# Editing a minibinder against a HEPN domain-containing protein

The target is a HEPN domain-containing protein from the Bacteroidota/Chlorobiota group.

Target sequence: MLTKEEHIEYWINSAEEDWKAVYSLLKGKNYVQALFFGHLVLEKISKAIWVKHNESNIPPKIHNILKLLSQTPVNLNQEQQEYLIEVNKFQLEGRYPDYLNNIFKICTLEYTENSLKKIDEIRVCLIKNLL

Starting binder: GEITLEEAKEKVEELAKQAKEILEKIIEKYGDSAKESGLEYPRDRLAAFEQIVKYAEQLEEAGDEEGAIEIYNFAILFVETFIKDLEYEFLQ

Predicted starting complex, target first:
């Protein structure tokens, strides 16, 4: 039976592996893919934070980062909260089939680098909450 | 290390089987109630994987082999990530 700390560590380590994938995908010009993993990294860190601050070791089985964080004492500024709404566009579960074609059109290099910069800033902020 | 179109499709097929088997194990352990067991969540992940594969197949059918390989590779990364997470979340 895993301890609360081992559950937290699972999500942190899984997020770190995915963050390495972000860099590899960006280097290969796989922009939509990099942004999908960027969102997933934030989701997993948010699940780690959820486990830290709640009695249960089983976080809600959802993809919405703001909803996860709403059950924690984490405070993000207005700009970060607005961006977390925007980053949901890179979460692919529950989308209609034509969604991928549309999202590929907007993910240029510049858009992707700007988005990943904001994702990294939030990632660093969330990781500090786990320390 | 890039893979060929055939290698990508073979890997996708193997992972699709693994993902389906994991979902079946989850259903066996928790029952088929999506709301009470949270089964909507793993079903959404499998459906997303299938949509990514379908998109790759559309690119292949249109003659865009390089694009198809790229999206098959994405499908592989996508499903490998959540197979590990589903095993942890439901089957540990």
């Amino acid at each position: 039976m895993l301890t609360k700390e081992e559950h937290i560590e699972y999500w942190i380590n899984s997020a770190e592996e995915d963050w390495k994938a972000v860099y590899s995908l960006l280097k290969g010009k796989n922009y939509v893919q990099a942004l999908f993993f960027g969102h997933l990294v934030l989701e997993k860190i948010s699940k780690a934070i959820w486990v830290k601050h709640n009695e249960s070791n089983i976080p809600p089985k959802i993809h919405n980062i703001l909803k996860l964080l709403s059950q924690t004492p984490v405070n993000l500024n207005q700009e970060q909260q607005e961006y977390l709404i925007e980053v949901n566009k890179f979460q692919l579960e529950g989308r209609y089939p034509d969604y991928l074609n549309n999202i590929f059109k907007i993910c240029t290099l510049e858009y992707t680098e700007n988005s990943l910069k904001k994702i990294d800033e939030i990632r660093v902020c969330l990781i500090k909450n786990l320390l | 290390g890039e893979i060929t179109l055939e290698e990508a499709k073979e890997k996708v097929e193997e992972l699709a089987k693994q993902a389906k088997e994991i979902l079946e194990k989850i259903i066996e352990k928790y029952g088929d109630s999506a709301k009470e067991s949270g089964l909507e969540y793993p079903r959404d992940r499998l459906a997303a994987f299938e949509q990514i594969v379908k998109y790759a197949e559309q690119l292949e059918e249109a003659g865009d082999e390089e694009g198809a390989i790229e999206i098959y590779n994405f499908a592989i990364l996508f499903v490998e990530t959540f197979i590990k997470d589903l095993e942890y979340e439901f089957l540990q």

All structures here are computed rather than measured, so every effect on binding is a prediction.

## 1. Tyr41→Glu

Problem: Tyr41, on the binder's second helix, hydrogen-bonds to target Lys47 and rests against target Lys61, Ile62 and His63. Does Tyr41→Glu improve predicted binding?

Solution: No, it makes it far worse, and the starting design remains the incumbent. The mutant cannot be placed reliably on the target. Although an acid might seem a natural partner for the lysines, glutamate probably lacks the reach and broad surface of the tyrosine ring.

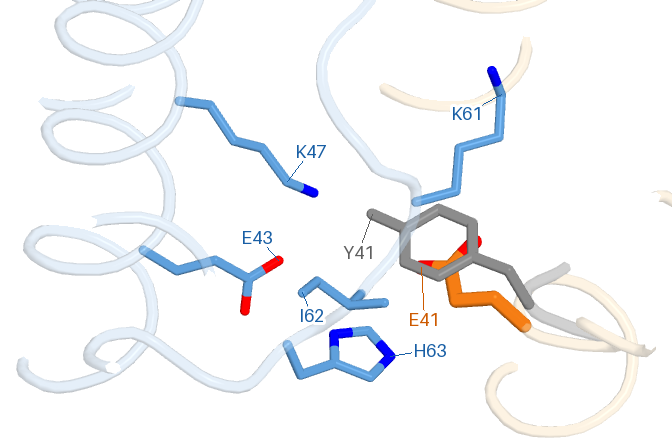
Tyr41→Glu laid onto the earlier pose, with the old side chain gray, the new one orange, and target Glu43, Lys47, Lys61, Ile62 and His63 blue. Dashes in these pictures mark polar contacts in a single prediction; only those that persist from model to model count as bonds in the text.

## 2. Phe74→Glu

Problem: On the binder's third helix, Phe74 sits against target Gln33, Phe36 and Leu92. Does Phe74→Glu affect how the binder is predicted to bind?

Solution: It seems to: modelled binding weakens sharply, and the edit is dropped. The binder shifts, leaving Glu74 just grazing target Ser24, while binder Arg45 loses its salt bridge to target Glu43. The likely cause is the cost of burying a charge in a largely hydrophobic patch.

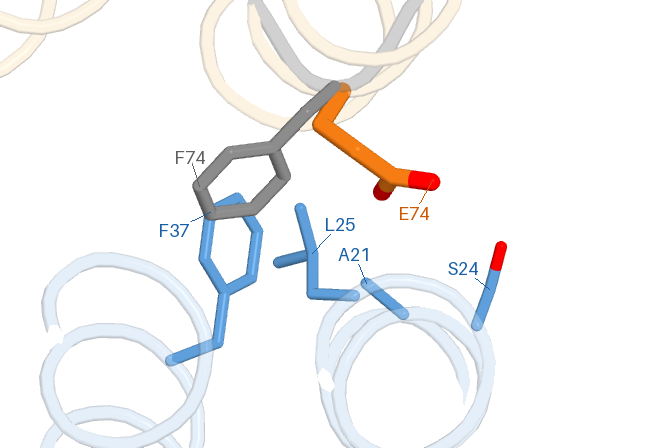
Phe74→Glu, with the old binder laid onto the new pose beside target Ala21, Ser24, Leu25 and Phe37.

## 3. Leu77→Met

Problem: Binder Leu77, also on the third helix, touches target Leu25 and Phe37. Is the Leu77→Met mutant likely to gain or lose affinity?

Solution: Likely to gain, and it becomes the incumbent. Met77 touches the same partners. Elsewhere, binder Arg45 gives up its salt bridge to target Glu43 but moves clear of the like charge on target Lys47. Flexible methionine may fit this greasy surface better than branched leucine, though the contacts do not settle the reason.

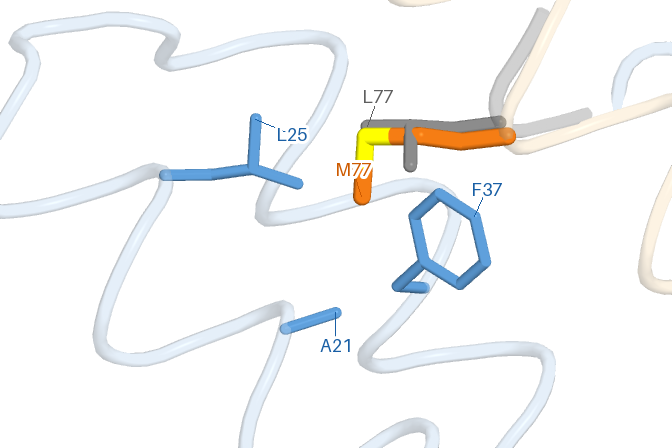
Leu77→Met with target Ala21, Leu25 and Phe37.

## 4. Tyr88→Phe

Problem: Near the end of the binder's third helix, Tyr88 hydrogen-bonds to target His7 and leans on target Tyr10 and Trp11. Does predicted binding drop with Tyr88→Phe?

Solution: No, it climbs, and Phe88 joins Met77 in the incumbent. The hydrogen bond goes with the hydroxyl, but the ring nestles among target Leu2, His7, Tyr10 and Trp11. In this aromatic setting, the bond may not have repaid the cost of taking a hydroxyl out of water.

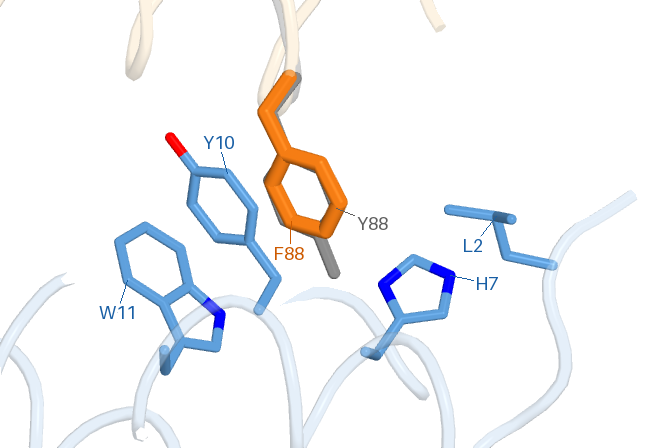
Tyr88→Phe with target Leu2, His7, Tyr10 and Trp11.

## 5. Tyr41→Phe

Problem: Binder Tyr41 still bonds to target Lys47 and lies along the target loop from Lys61 to His63. In predicted binding, is Tyr41→Phe an improvement or a regression?

Solution: A large regression, so the incumbent stands. Phe41 keeps the loop contacts and touches target Glu43, but cannot hydrogen-bond to Lys47. Binder Arg45 and Ala48 also lose hold of target Glu93, salt bridge included. This hydroxyl may help position the whole second helix, which would explain why the same substitution fares so differently at 41 and 88.

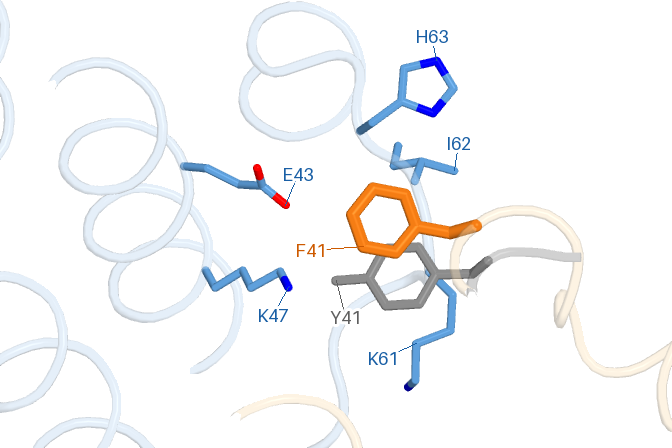
Tyr41→Phe with target Glu43, Lys47, Lys61, Ile62 and His63.

## 6. Phe74→Arg

Problem: In the incumbent, Phe74 contacts target Gln33, Phe36, Phe37 and Leu92. Does Phe74→Arg improve modelled binding?

Solution: No, it makes it much worse, and the edit is discarded. No trustworthy bound arrangement emerges, so there are no new contacts to read. Taken with the glutamate result, this suggests that the patch resists a charge of either sign.

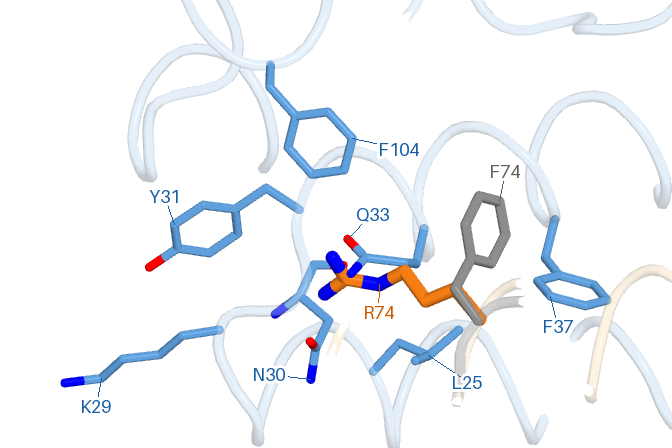
Phe74→Arg laid onto the earlier pose, with target residues including Leu25, Asn30, Gln33, Phe37 and Phe104.

## 7. Gln18→Glu

Problem: Gln18 lies on the binder's first helix and has no lasting contact with the target. Does Gln18→Glu affect predicted binding?

Solution: It doesn't appear to, and the incumbent keeps glutamine. Glu18 finds no steady partner on the target either, so the added charge is probably too remote to matter.

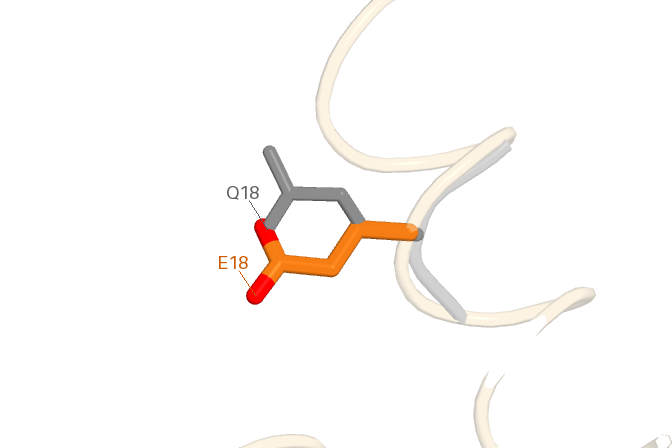
Gln18→Glu, with no target residue near enough to draw.

## 8. Phe74→Trp

Problem: Binder Phe74 meets target Gln33, Phe36, Phe37 and Leu92 with a single ring. Is the Phe74→Trp mutant likely to gain or lose affinity?

Solution: Likely to gain, and Trp74 is carried forward with Met77 and Phe88. It keeps target Gln33, Phe36 and Leu92, leaves Phe37, and reaches Val32, Leu100 and Phe104. Binder Ile52, Met77 and Phe78 also pick up target Leu92, Ala21 and Leu40, respectively, although binder Arg45 stops packing against target Glu93. The larger indole plausibly fills hydrophobic space that phenylalanine leaves open.

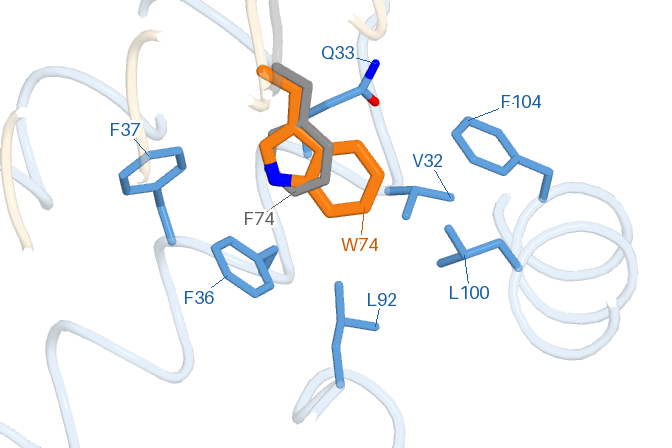
Phe74→Trp with target Val32, Gln33, Phe36, Phe37, Leu92, Leu100 and Phe104.

## 9. Tyr41→Phe alongside Trp74

Problem: In the new incumbent, Tyr41 retains its bond to target Lys47 and its contacts with target Lys61, Ile62 and His63. Does computed binding drop with Tyr41→Phe in this setting?

Solution: Yes, steeply, and tyrosine stays. Phe41 holds only His63, while binder Asp44, Arg45 and Ala48 all lose interactions with target Glu93. Seeing Glu93 released in both backgrounds strengthens the inference that the hydroxyl steadies this part of the interface.

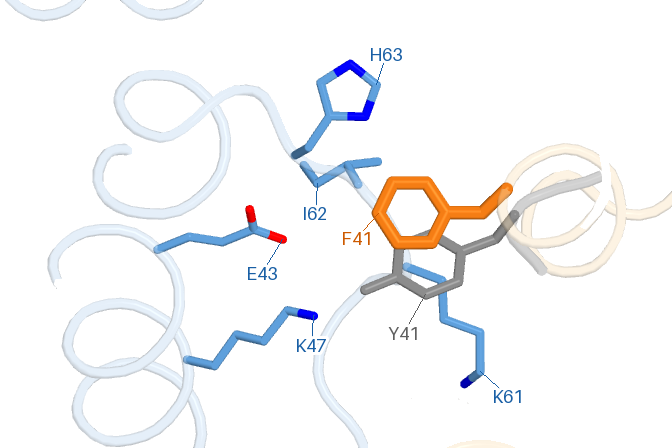
Tyr41→Phe beside target Glu43, Lys47, Lys61, Ile62 and His63.

## 10. Lys54→Glu

Problem: Lys54, on the binder's second helix, only brushes target Pro97. Is Lys54→Glu a predicted improvement or a regression in binding?

Solution: Neither; it performs on par, and the incumbent is unchanged. Glu54 makes no consistent contact with the target. A side chain at the rim can probably stay surrounded by water whichever charge it carries.

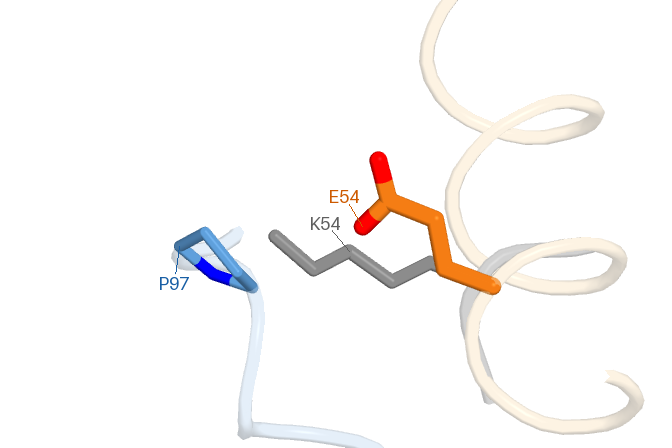
Lys54→Glu with target Pro97.

## 11. Trp74→Ile

Problem: Binder Trp74 spans target Val32, Gln33, Phe36, Leu92, Leu100 and Phe104. Does Trp74→Ile improve predicted binding?

Solution: No, it makes it far worse, so tryptophan remains. Ile74 touches target Leu25, Asn30 and Gln33, missing most of the former patch. Binder Ile52 loses target Leu92, and binder Ile71 loses target Phe104. Hydrophobicity alone seems insufficient: a short, branched side chain probably cannot bridge the surfaces that a flat aromatic ring does.

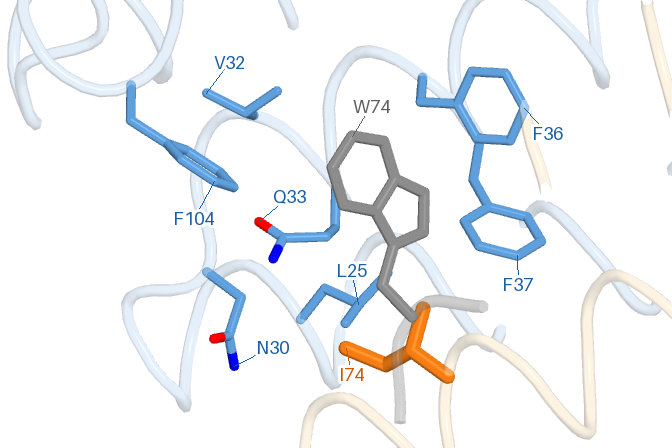
Trp74→Ile with target Leu25, Asn30, Val32, Gln33, Phe36, Phe37 and Phe104.

## 12. Asp44→Gln

Problem: Asp44, on the binder's second helix, rests against target Glu93. Does Asp44→Gln change modelled binding?

Solution: It doesn't appear to, and the edit is not kept. Gln44 touches the same glutamate, while binder Asp85 loses contact with target Trp11. Removing one of two neighboring negative charges brings no evident benefit, perhaps because water or the nearby binder Arg45 already softens any repulsion.

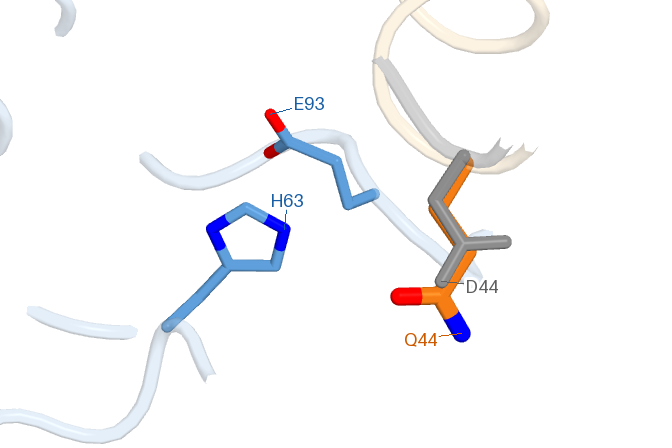
Asp44→Gln with target His63 and Glu93.

## 13. Gln51→Asn

Problem: Farther along that helix, binder Gln51 hydrogen-bonds to the backbone of target Arg95. Is the Gln51→Asn mutant likely to gain or lose affinity?

Solution: Likely neither; predicted affinity holds, and the incumbent stays. Asn51 preserves the hydrogen bond and also touches target Pro97. The shorter amide can apparently do the same job.

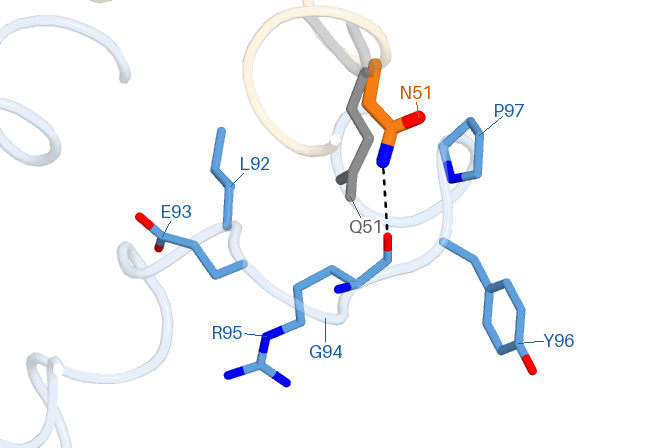
Gln51→Asn with the target stretch from Leu92 to Pro97, including Arg95.

## 14. Gln51→Glu

Problem: Gln51→Glu replaces the binder amide that bonds to the backbone of target Arg95 with an acid of similar size. Does predicted binding drop?

Solution: No, it holds steady, and the incumbent retains Gln51. Glu51 loses the hydrogen bond and merely skims target Pro97 and Leu100, while binder Met77 loses target Ala21. With the result similar whether the bond survives or not, it probably contributes little.

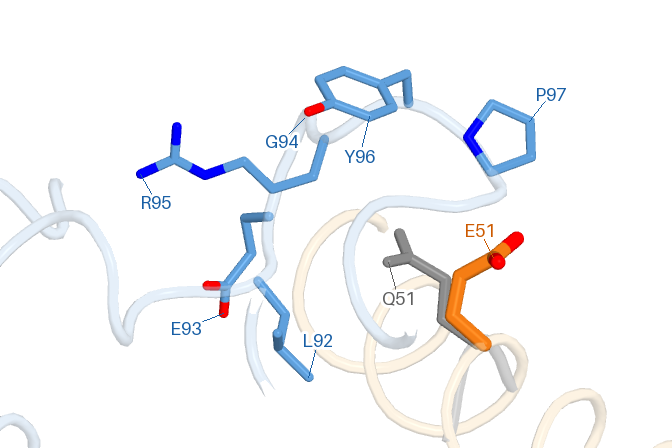
Gln51→Glu with target Leu92, Glu93, Gly94, Arg95, Tyr96 and Pro97.

## 15. Lys84→Glu

Problem: Lys84, on the binder's third helix, hydrogen-bonds through its backbone to target Tyr10. In computed binding, is Lys84→Glu an improvement or a regression?

Solution: Neither; it roughly matches the incumbent, which stays. Glu84 makes the same bond. A backbone interaction need not depend on the side chain, which likely explains why reversing the charge is tolerated.

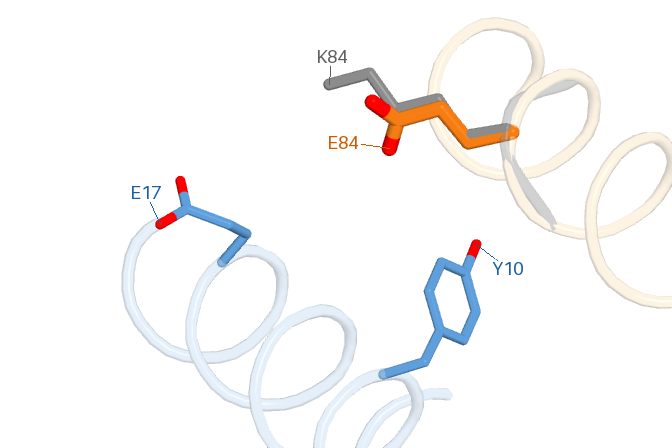
Lys84→Glu with target Tyr10 and Glu17.

## 16. Tyr41→Ile

Problem: Binder Tyr41 links target Lys47, by a hydrogen bond, with the target loop of Lys61, Ile62 and His63. Does Tyr41→Ile improve predicted binding?

Solution: No, it makes it worse, and the edit is set aside. Ile41 touches Lys61 and His63 but loses Ile62 and the Lys47 bond. Binder Gln51 also loses its bond to target Arg95, probably a minor factor. Like the other replacements here, isoleucine seems unable to supply both broad packing and a far-reaching polar tip.

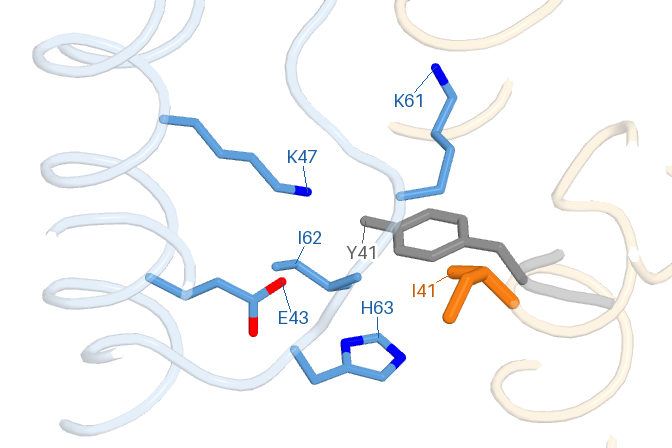
Tyr41→Ile with target Glu43, Lys47, Lys61, Ile62 and His63.

## What this target wants from a binder

The best design is Leu77→Met + Tyr88→Phe + Phe74→Trp. It is predicted to bind far better than the starting design, and its interface is modelled with confidence.

Final binder: GEITLEEAKEKVEELAKQAKEILEKIIEKYGDSAKESGLEYPRDRLAAFEQIVKYAEQLEEAGDEEGAIEIYNWAIMFVETFIKDLEFEFLQ

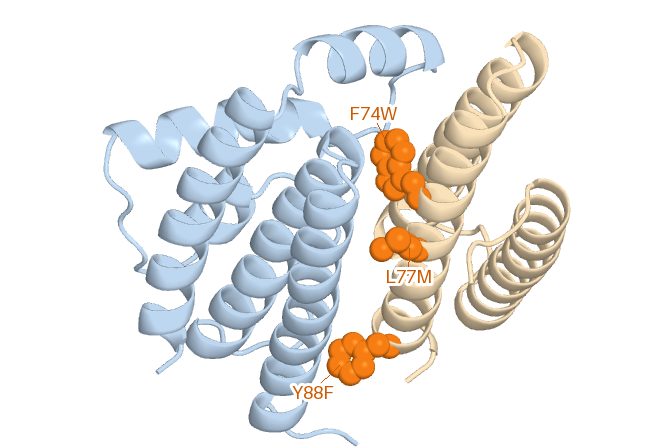
The final complex, with the target pale blue, the binder pale orange, and the edited side chains Trp74, Met77 and Phe88 as orange spheres.

The predictions favor a hydrophobic face on the binder's third helix. Position 74 does best with a large aromatic, tryptophan, reaching from target Val32 and Phe36 across to Leu92, Leu100 and Phe104. Methionine suits position 77, against target Leu25 and Phe37, and phenylalanine suits position 88, beside target His7, Tyr10 and Trp11.

On the second helix, they favor tyrosine at 41, with its ring on the target's Lys61–His63 loop and its hydroxyl at target Lys47. The final model also has salt bridges from binder Arg45 to target Glu43 and Glu93, binder Asp85 to target Lys44, and binder Glu89 to target Lys47, plus aromatic packing from binder Tyr55 and Phe78. No mutant tests those positions directly.

Binder positions 18, 44, 51, 54 and 84 tolerate the polar swaps tried, without predicted gain. The predictions argue against putting a charge or a short branched side chain at 74, and against replacing Tyr41, even with something as similar as phenylalanine.